The target was an excisionase, a type of protein that helps cut integrated DNA out of a chromosome, and the binder was a nanobody. The site covered a helical stretch carrying both charged and hydrophobic side chains, the loop after it, and an acidic patch just beyond.

Target sequence: MEQIKLSEKAERALILSQLNENSAMIIDLDDVALILNCGYDYVQSKISKKPGFPEPVQGINGKSVLFKSGDVIRWVNRQARTRKN

Starting nanobody: QVQLQESGGGLVQAGGSLRLSCAASGSIISTGDTGWYRQAPGKEREFVAAILNDGRTVYADSVKGRFTISRDNAKNTVYLQMNSLKPEDTAVYYCAVRLNFADRERYWGQGTQVTVSS

In silico complex, binder last:
């Protein structure tokens, strides 16, 4: 089980690394954590509450909170630009 | 019910080429993301390549520059062109489709054997 989960995580990280601000792929918080290279709990409790973080495209409905990948990537890129210095 | 069928496998000498096909019932190839995976005897299934619904492609490091994934939406088919084959590419190759990347569930084909002889 753990080896399958690790292989899946690595595959998803590779796929996510190819996305850009125009990407329409729908992702969840685990995917956001992969993009940011940080823990799920940190994304859920801290990152998702930061100013300007994208609104979910589909609210919590028993599966997961979902986002448009391009919006997340755009937000990340904005953080890099505004953190200049 | 969605069905995937791989074809194009076989025996080939090292340095040779093969083209795998993955044909789907229905139009899920064009609306989901499709990937190729492989499993050698005694090893875990590993990711090879994917083509996303917007046409972007992703490759495992071990196949970059040698393999090319492509899609023909009219035929609802995804291809894997495998060039410069090595004995370590020997495996059963599976295609799989995700209707929704966040859902994680895949529809799998039955696999096609690729054997690369030295």
């Amino acid at each position: 089980m753990e080896q399958i989960k690790l292989s899946e995580k690595a595959e998803r990280a590779l796929i996510l690394s190819q996305l850009n601000e125009n990407s329409a792929m729908i992702i969840d918080l685990d995917d956001v954590a992969l993009i940011l290279n940080c823990g799920y709990d940190y994304v859920q409790s801290k990152i998702s509450k930061k100013p300007g973080f994208p609104e979910p495209v589909q609210g919590i409905n028993g599966k997961s909170v979902l986002f448009k990948s391009g919006d997340v990537i755009r937000w990340v890129n904005r953080q890099a630009r505004t953190r200049k210095n | 019910q969605v069905q995937l069928q791989e074809s194009g496998g076989g025996l080939v000498q090292a340095g040779g080429s093969l083209r795998l096909s993955c044909a789907a019932s229905g139009s899920i190839i064009s609306t989901g993301d499709t990937g190729w995976y492989r499993q050698a005897p005694g090893k875990e299934r590993e990711f090879v390549a994917a083509i996303l619904n917007d046409g972007r492609t992703v490759y495992a490091d071990s196949v970059k520059g040698r393999f090319t994934i492509s899609r023909d939406n009219a035929k609802n088919t995804v291809y894997l062109q495998m060039n410069s084959l090595k004995p370590e590419d020997t495996a059963v190759y599976y295609c799989a489709v995700r209707l929704n990347f966040a859902d994680r569930e895949r529809y799998w084909g039955q696999g096609t054997q690729v054997t690369v002889s030295s």

Residues are numbered sequentially along each chain, not by an antibody scheme. All structures and outcomes here are computed predictions, and none was tested at the bench.

At the start, the binder's CDR3 placed Phe101 among target Arg12, Ile15, Leu16, Met25, Ile27 and Asp31. Binder Arg98 and Arg106 paired with target Glu8 and Glu11, and binder Arg104 with Asp28 and Asp31. CDR2 and the framework covered target Leu14, Ile15 and their neighbours.

## Mutant 1: position 56

Versus the starting design, Arg56→Ile was predicted to bind worse. This CDR2 arginine had hydrogen-bonded to target Asn20, whereas isoleucine only grazed Leu19 and Ser23. A short hydrocarbon side chain cannot make that bond, and it apparently found too little packing to compensate.

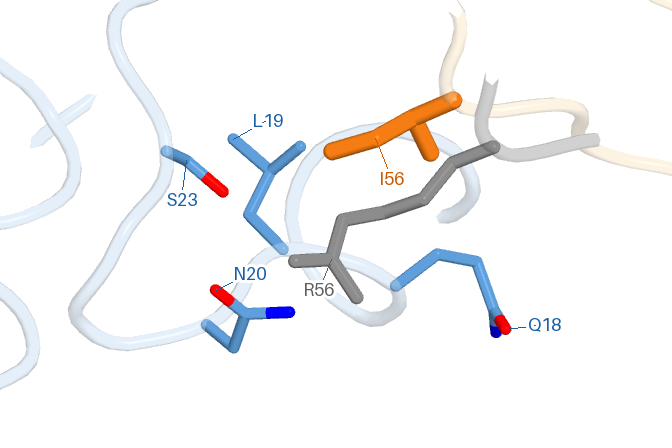
Arg56→Ile near target Leu19, Asn20 and Ser23, with the old side chain gray, the new one orange and target residues blue. Dashes in these pictures mark polar contacts in a single prediction; the discussion ignores those that don't recur across predictions.

## Mutant 2: positions 98, 101 and 106

With Arg98→Asp, Phe101→Tyr and Arg106→Lys installed in CDR3, the binder was predicted to be far inferior. No reliable complex emerged. Aspartate would face the target glutamates that Arg98 had paired with, and tyrosine would bring a hydroxyl into a largely hydrophobic patch. Either could hurt, but the three mutations could not be separated.

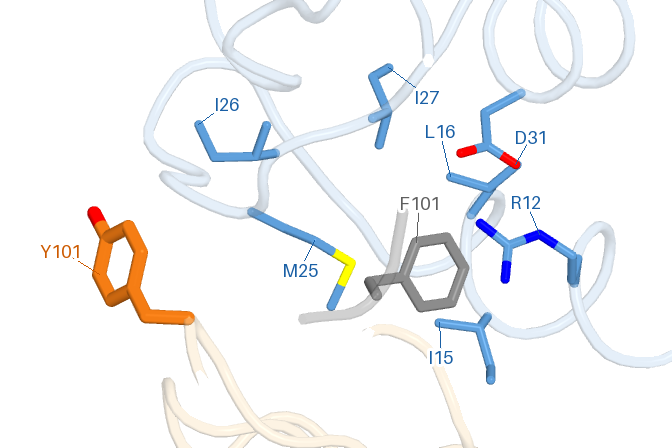
Phe101→Tyr laid onto the earlier pose, among target Arg12, Ile15, Leu16, Met25 and Ile27.

## Mutant 3: positions 50, 56 and 57

Basically, Ala50→His, Arg56→Asn and Thr57→Phe in CDR2 pushed predicted binding downward. Histidine packed against target Ile15, which alanine had only brushed, while phenylalanine stayed as marginal to target Gln18 as threonine had been. Asn56 lacked the bond to target Asn20, a loss shared with the first mutant and one plausible cause.

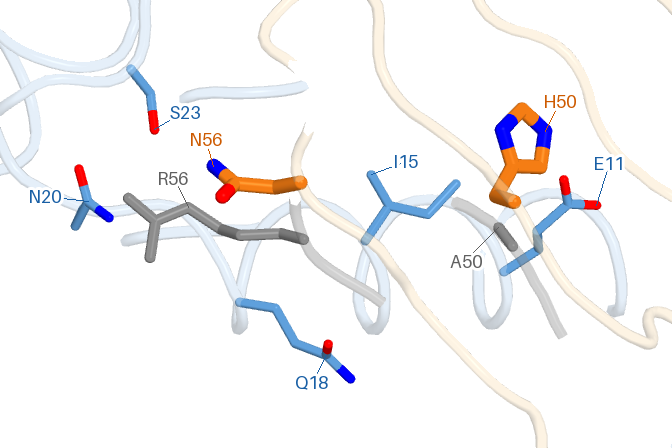
Arg56→Asn and Ala50→His with target Glu11, Ile15, Gln18 and Asn20.

## Mutant 4: positions 52, 103 and 104

Against the starting design, Leu52→Arg, Asp103→Ser and Arg104→His were expected to bind worse. In CDR2, Arg52 kept leucine's contact with target Ile15 but lost Met25. In CDR3, Ser103 gave up a faint touch on target Lys63, and His104 replaced salt bridges to Asp28 and Asp31 with hydrogen bonds to Glu8, Arg12 and Asp28. A mostly neutral histidine probably suited that acidic patch less well, though it did not act alone.

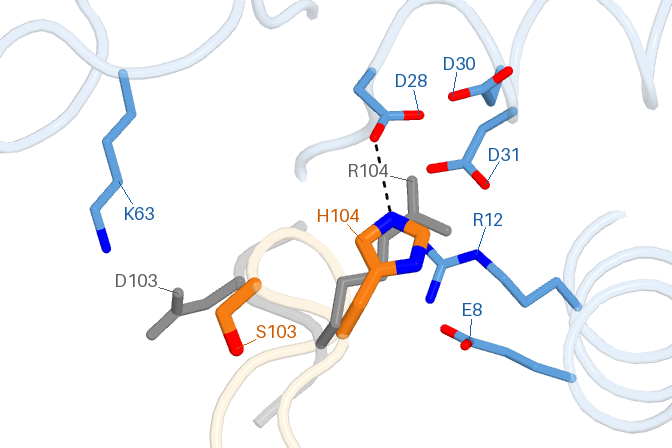
Arg104→His and Asp103→Ser with target Glu8, Arg12, Asp28, Asp31 and Lys63.

## Mutant 5: position 103

With Asp103→Tyr installed, the binder came out equivalent in the prediction. Where aspartate had skimmed target Lys63, tyrosine packed against Ile60, Lys63 and Leu66 and hydrogen-bonded to the Ile60 backbone. These extra contacts did not explain the flat result, and the mutation was not kept.

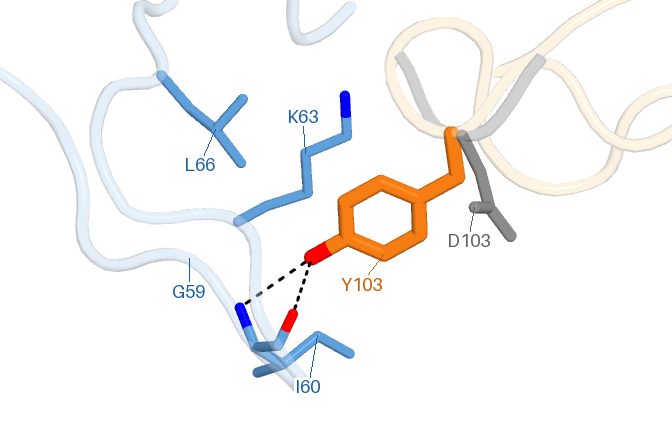
Asp103→Tyr beside target Ile60, Lys63 and Leu66.

## Mutant 6: position 57

In essence, Thr57→Glu moved predicted binding nowhere. Threonine had only brushed target Gln18, and glutamate made no lasting contact, so the new charge seemed to lie outside the interface. Threonine stayed.

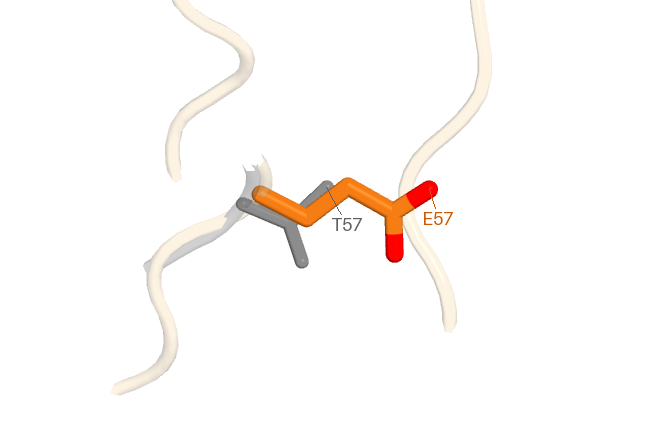
Thr57→Glu, with no target residue close enough to draw.

## Mutant 7: positions 52, 98 and 104

Versus the starting design, still the best so far, Leu52→Phe, Arg98→Gly and Arg104→Ser were predicted to bind far worse. The binder could no longer be placed with confidence. Removing both arginines took away salt bridges to two acidic patches on the target, a likely cause that left the effect of Phe52 unknown.

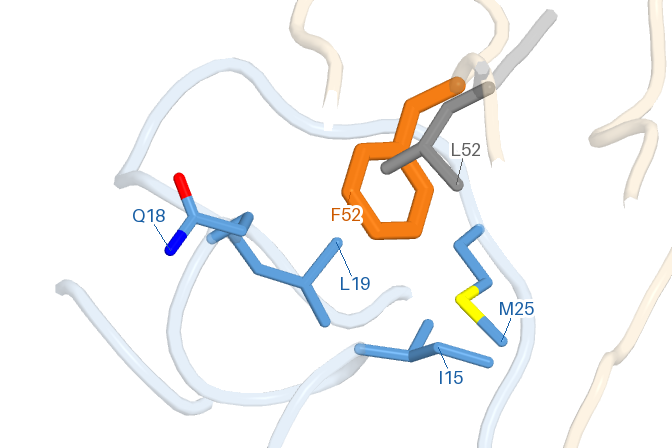
Leu52→Phe near target Ile15, Gln18, Leu19 and Met25.

## Mutant 8: position 57

With Thr57→Ile installed, the modelled binder proved equivalent. Isoleucine lost the glancing contact with target Gln18, and binder Val58, Phe101 and Ala102 each shed a contact without evident cost. Hydrophobicity here offered no more than charge had, and the mutation was dropped.

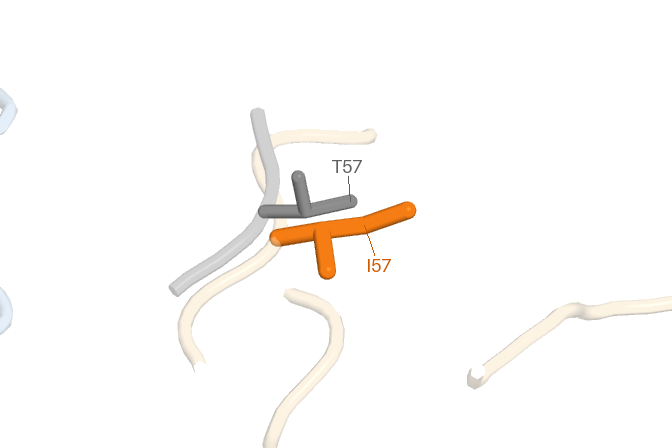
Thr57→Ile, with no target residue near enough to show.

## Mutant 9: positions 99, 100 and 106

Basically, Leu99→Arg, Asn100→Ser and Arg106→Asn in CDR3 pushed predicted binding upward. Positions 99 and 100 had no stable target contact before or after, and Asn106 merely grazed target Glu8, giving up arginine's salt bridges to Glu8 and Glu11. Elsewhere, binder Ala102 gained target Ile26, Tyr37 shifted its packing from Glu11 to Ser7, and Leu52 and Val58 each lost a contact.

The contacts did not readily explain the gain, though the loop may have settled differently. All three mutations were carried forward in the new best design so far.

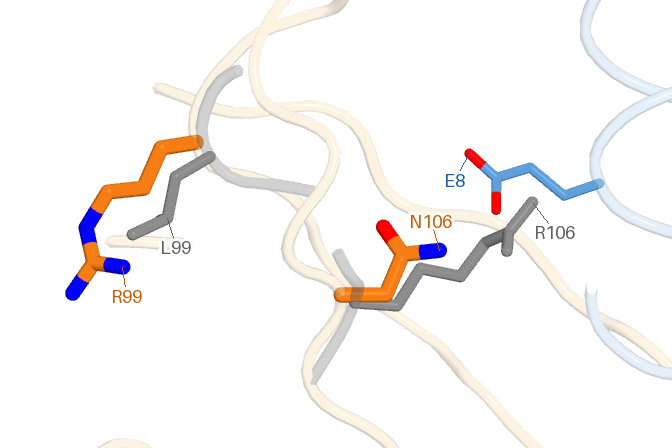
Arg106→Asn and Leu99→Arg with target Glu8, the old binder laid onto the new pose.

## Mutant 10: position 52

Versus the best design so far, Leu52→Tyr was predicted to bind better. In this background leucine packed only against target Ile15. Tyrosine kept that contact and both packed against and hydrogen-bonded to Glu11, while binder Tyr37 lost its own bond to that glutamate. Binder Arg56 also came to rest on Ile15.

A ring tipped with a hydroxyl seemed well suited to a spot where a hydrophobic side chain adjoined a carboxylate. This mutant became the best design so far.

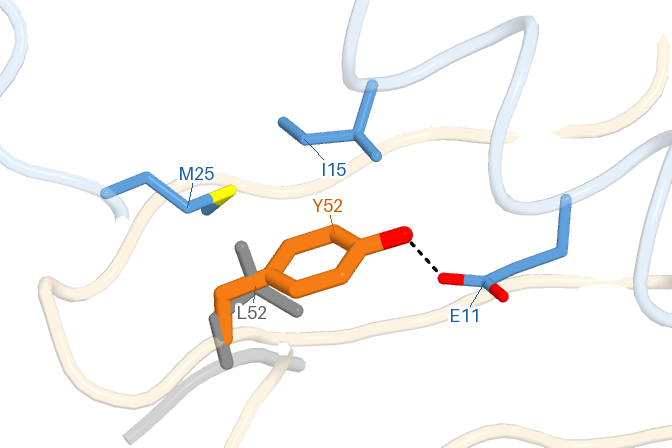
Leu52→Tyr with target Glu11, Ile15 and Met25.

## Mutant 11: position 98

With Arg98→Leu installed, the binder was expected to be far inferior. Arginine had formed a salt bridge with target Glu11, despite lying near the like charge of Arg12. Leucine instead packed against Ile15 and Met25, and the binder adopted a different pose. The salt bridge had probably helped set its orientation.

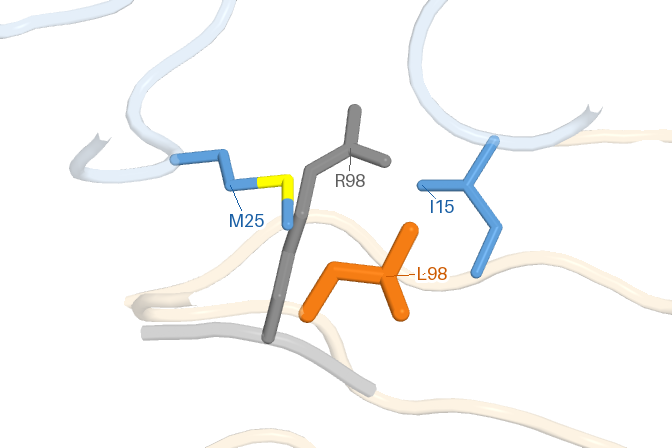
Arg98→Leu with target Ile15 and Met25, the old binder laid onto the new pose.

## Mutant 12: position 59

Essentially, Tyr59→Asp left predicted binding where it was. Both side chains only skimmed target Leu14, suggesting that this end of CDR2 contributed little. Tyrosine was retained.

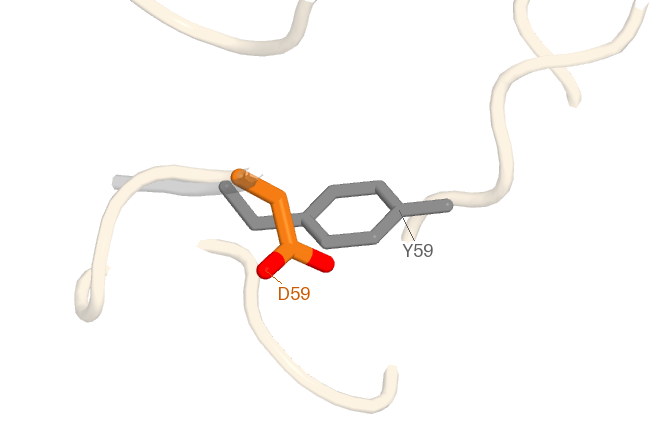
Tyr59→Asp, with no target residue within drawing range.

## Mutant 13: position 104

Compared with the best design so far, Arg104→Gly was predicted to bind far worse. Arginine had lain against target Arg12 while bridging to Asp28 and Asp31, and with glycine no dependable pose was found. Those salt bridges apparently outweighed the nearby like charge, although glycine may also have loosened the loop.

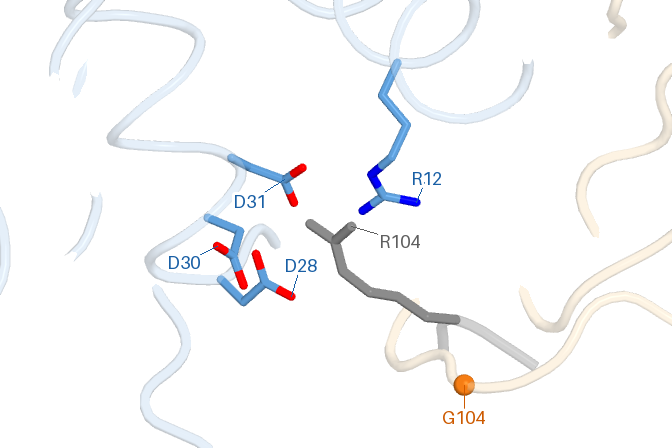
Arg104→Gly laid onto the earlier pose, beside target Arg12, Asp28 and Asp31.

## Mutant 14: position 106

With Asn106→Arg restoring the original residue, the modelled binder proved inferior. Asparagine had by now formed a hydrogen bond to target Glu8. Arginine exchanged it for a salt bridge to Glu11, and binder Tyr37 lost its packing on Glu8. Since binder Tyr52 and Arg98 already engaged Glu11, another partner there may have been worth less than holding Glu8.

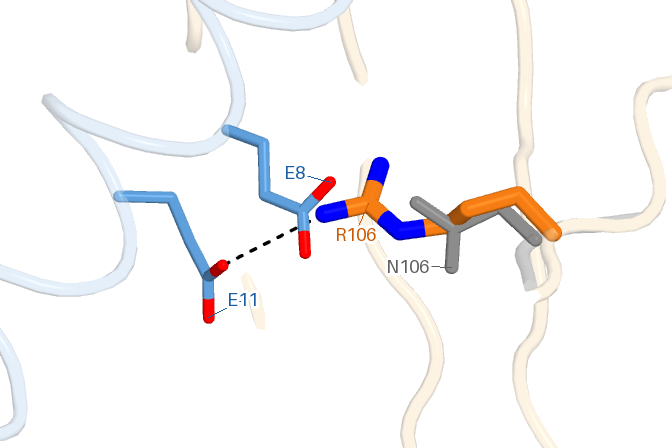
Asn106→Arg with target Glu8 and Glu11.

## Mutant 15: position 50

Basically, Ala50→His pushed predicted binding sharply downward. Alanine had sat just within reach of target Glu11, and histidine yielded no convincing complex. The same histidine had been accommodated in the third mutant, alongside Leu52, so the trouble may have been crowding now that Tyr52 reached toward Glu11.

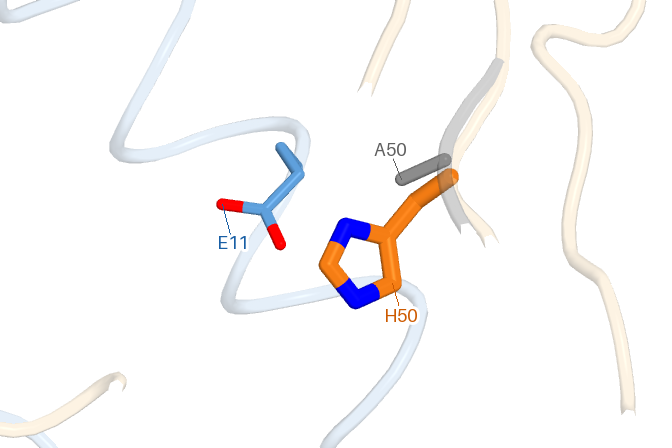
Ala50→His laid onto the earlier pose, next to target Glu11.

## Mutant 16: position 57

Versus the best design so far, Thr57→Tyr was predicted to bind equally well. A faint contact with target Gln18 became a hydrogen bond involving the backbone, but this peripheral gain brought no clear benefit and was not kept.

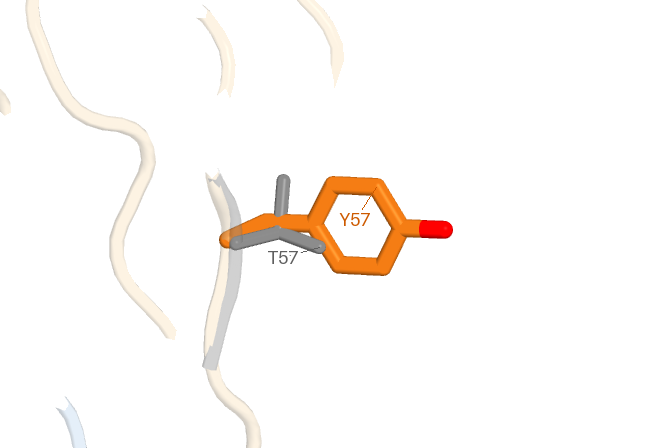
Thr57→Tyr, with no target residue close enough to appear.

## What the target wants

The best design overall was mutant 10, carrying Leu52→Tyr, Leu99→Arg, Asn100→Ser and Arg106→Asn. It was predicted to bind better than the start, with moderate confidence in its interface.

Final nanobody: QVQLQESGGGLVQAGGSLRLSCAASGSIISTGDTGWYRQAPGKEREFVAAIYNDGRTVYADSVKGRFTISRDNAKNTVYLQMNSLKPEDTAVYYCAVRRSFADRENYWGQGTQVTVSS

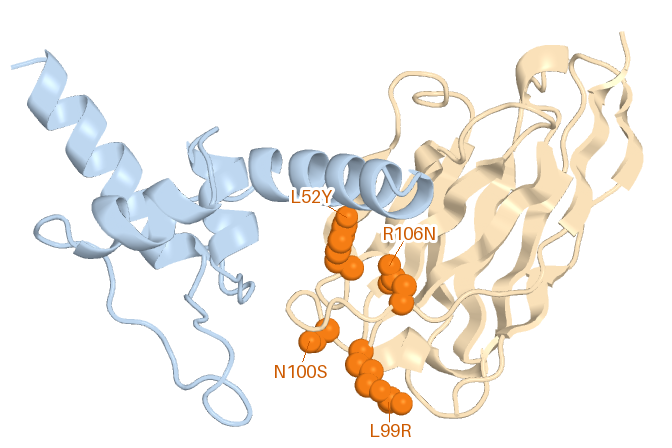
The final complex, with the target pale blue, the binder pale orange and the side chains that differ from the start as orange spheres.

The predictions favored arginines at binder positions 98 and 104, one facing target Glu11 and the other Asp28 and Asp31. Binder Phe101 filled the largely hydrophobic patch around target Ile15, Leu16, Met25 and Ile27, though it was never varied alone. Binder Phe47 and Val58 added packing on target Leu14.

Around the target's glutamates, the models preferred tyrosine at 52, spanning Ile15 and Glu11, and the smaller, neutral asparagine at 106, bonding to Glu8. Arginine at 56 fared better than isoleucine, while positions 57, 59 and 103 tolerated the single mutations tried without gaining from them.

The predictions argued against removing the arginines at 98 or 104, putting bulk at 50 beside Tyr52, or assuming that another salt bridge or more contacts would strengthen binding.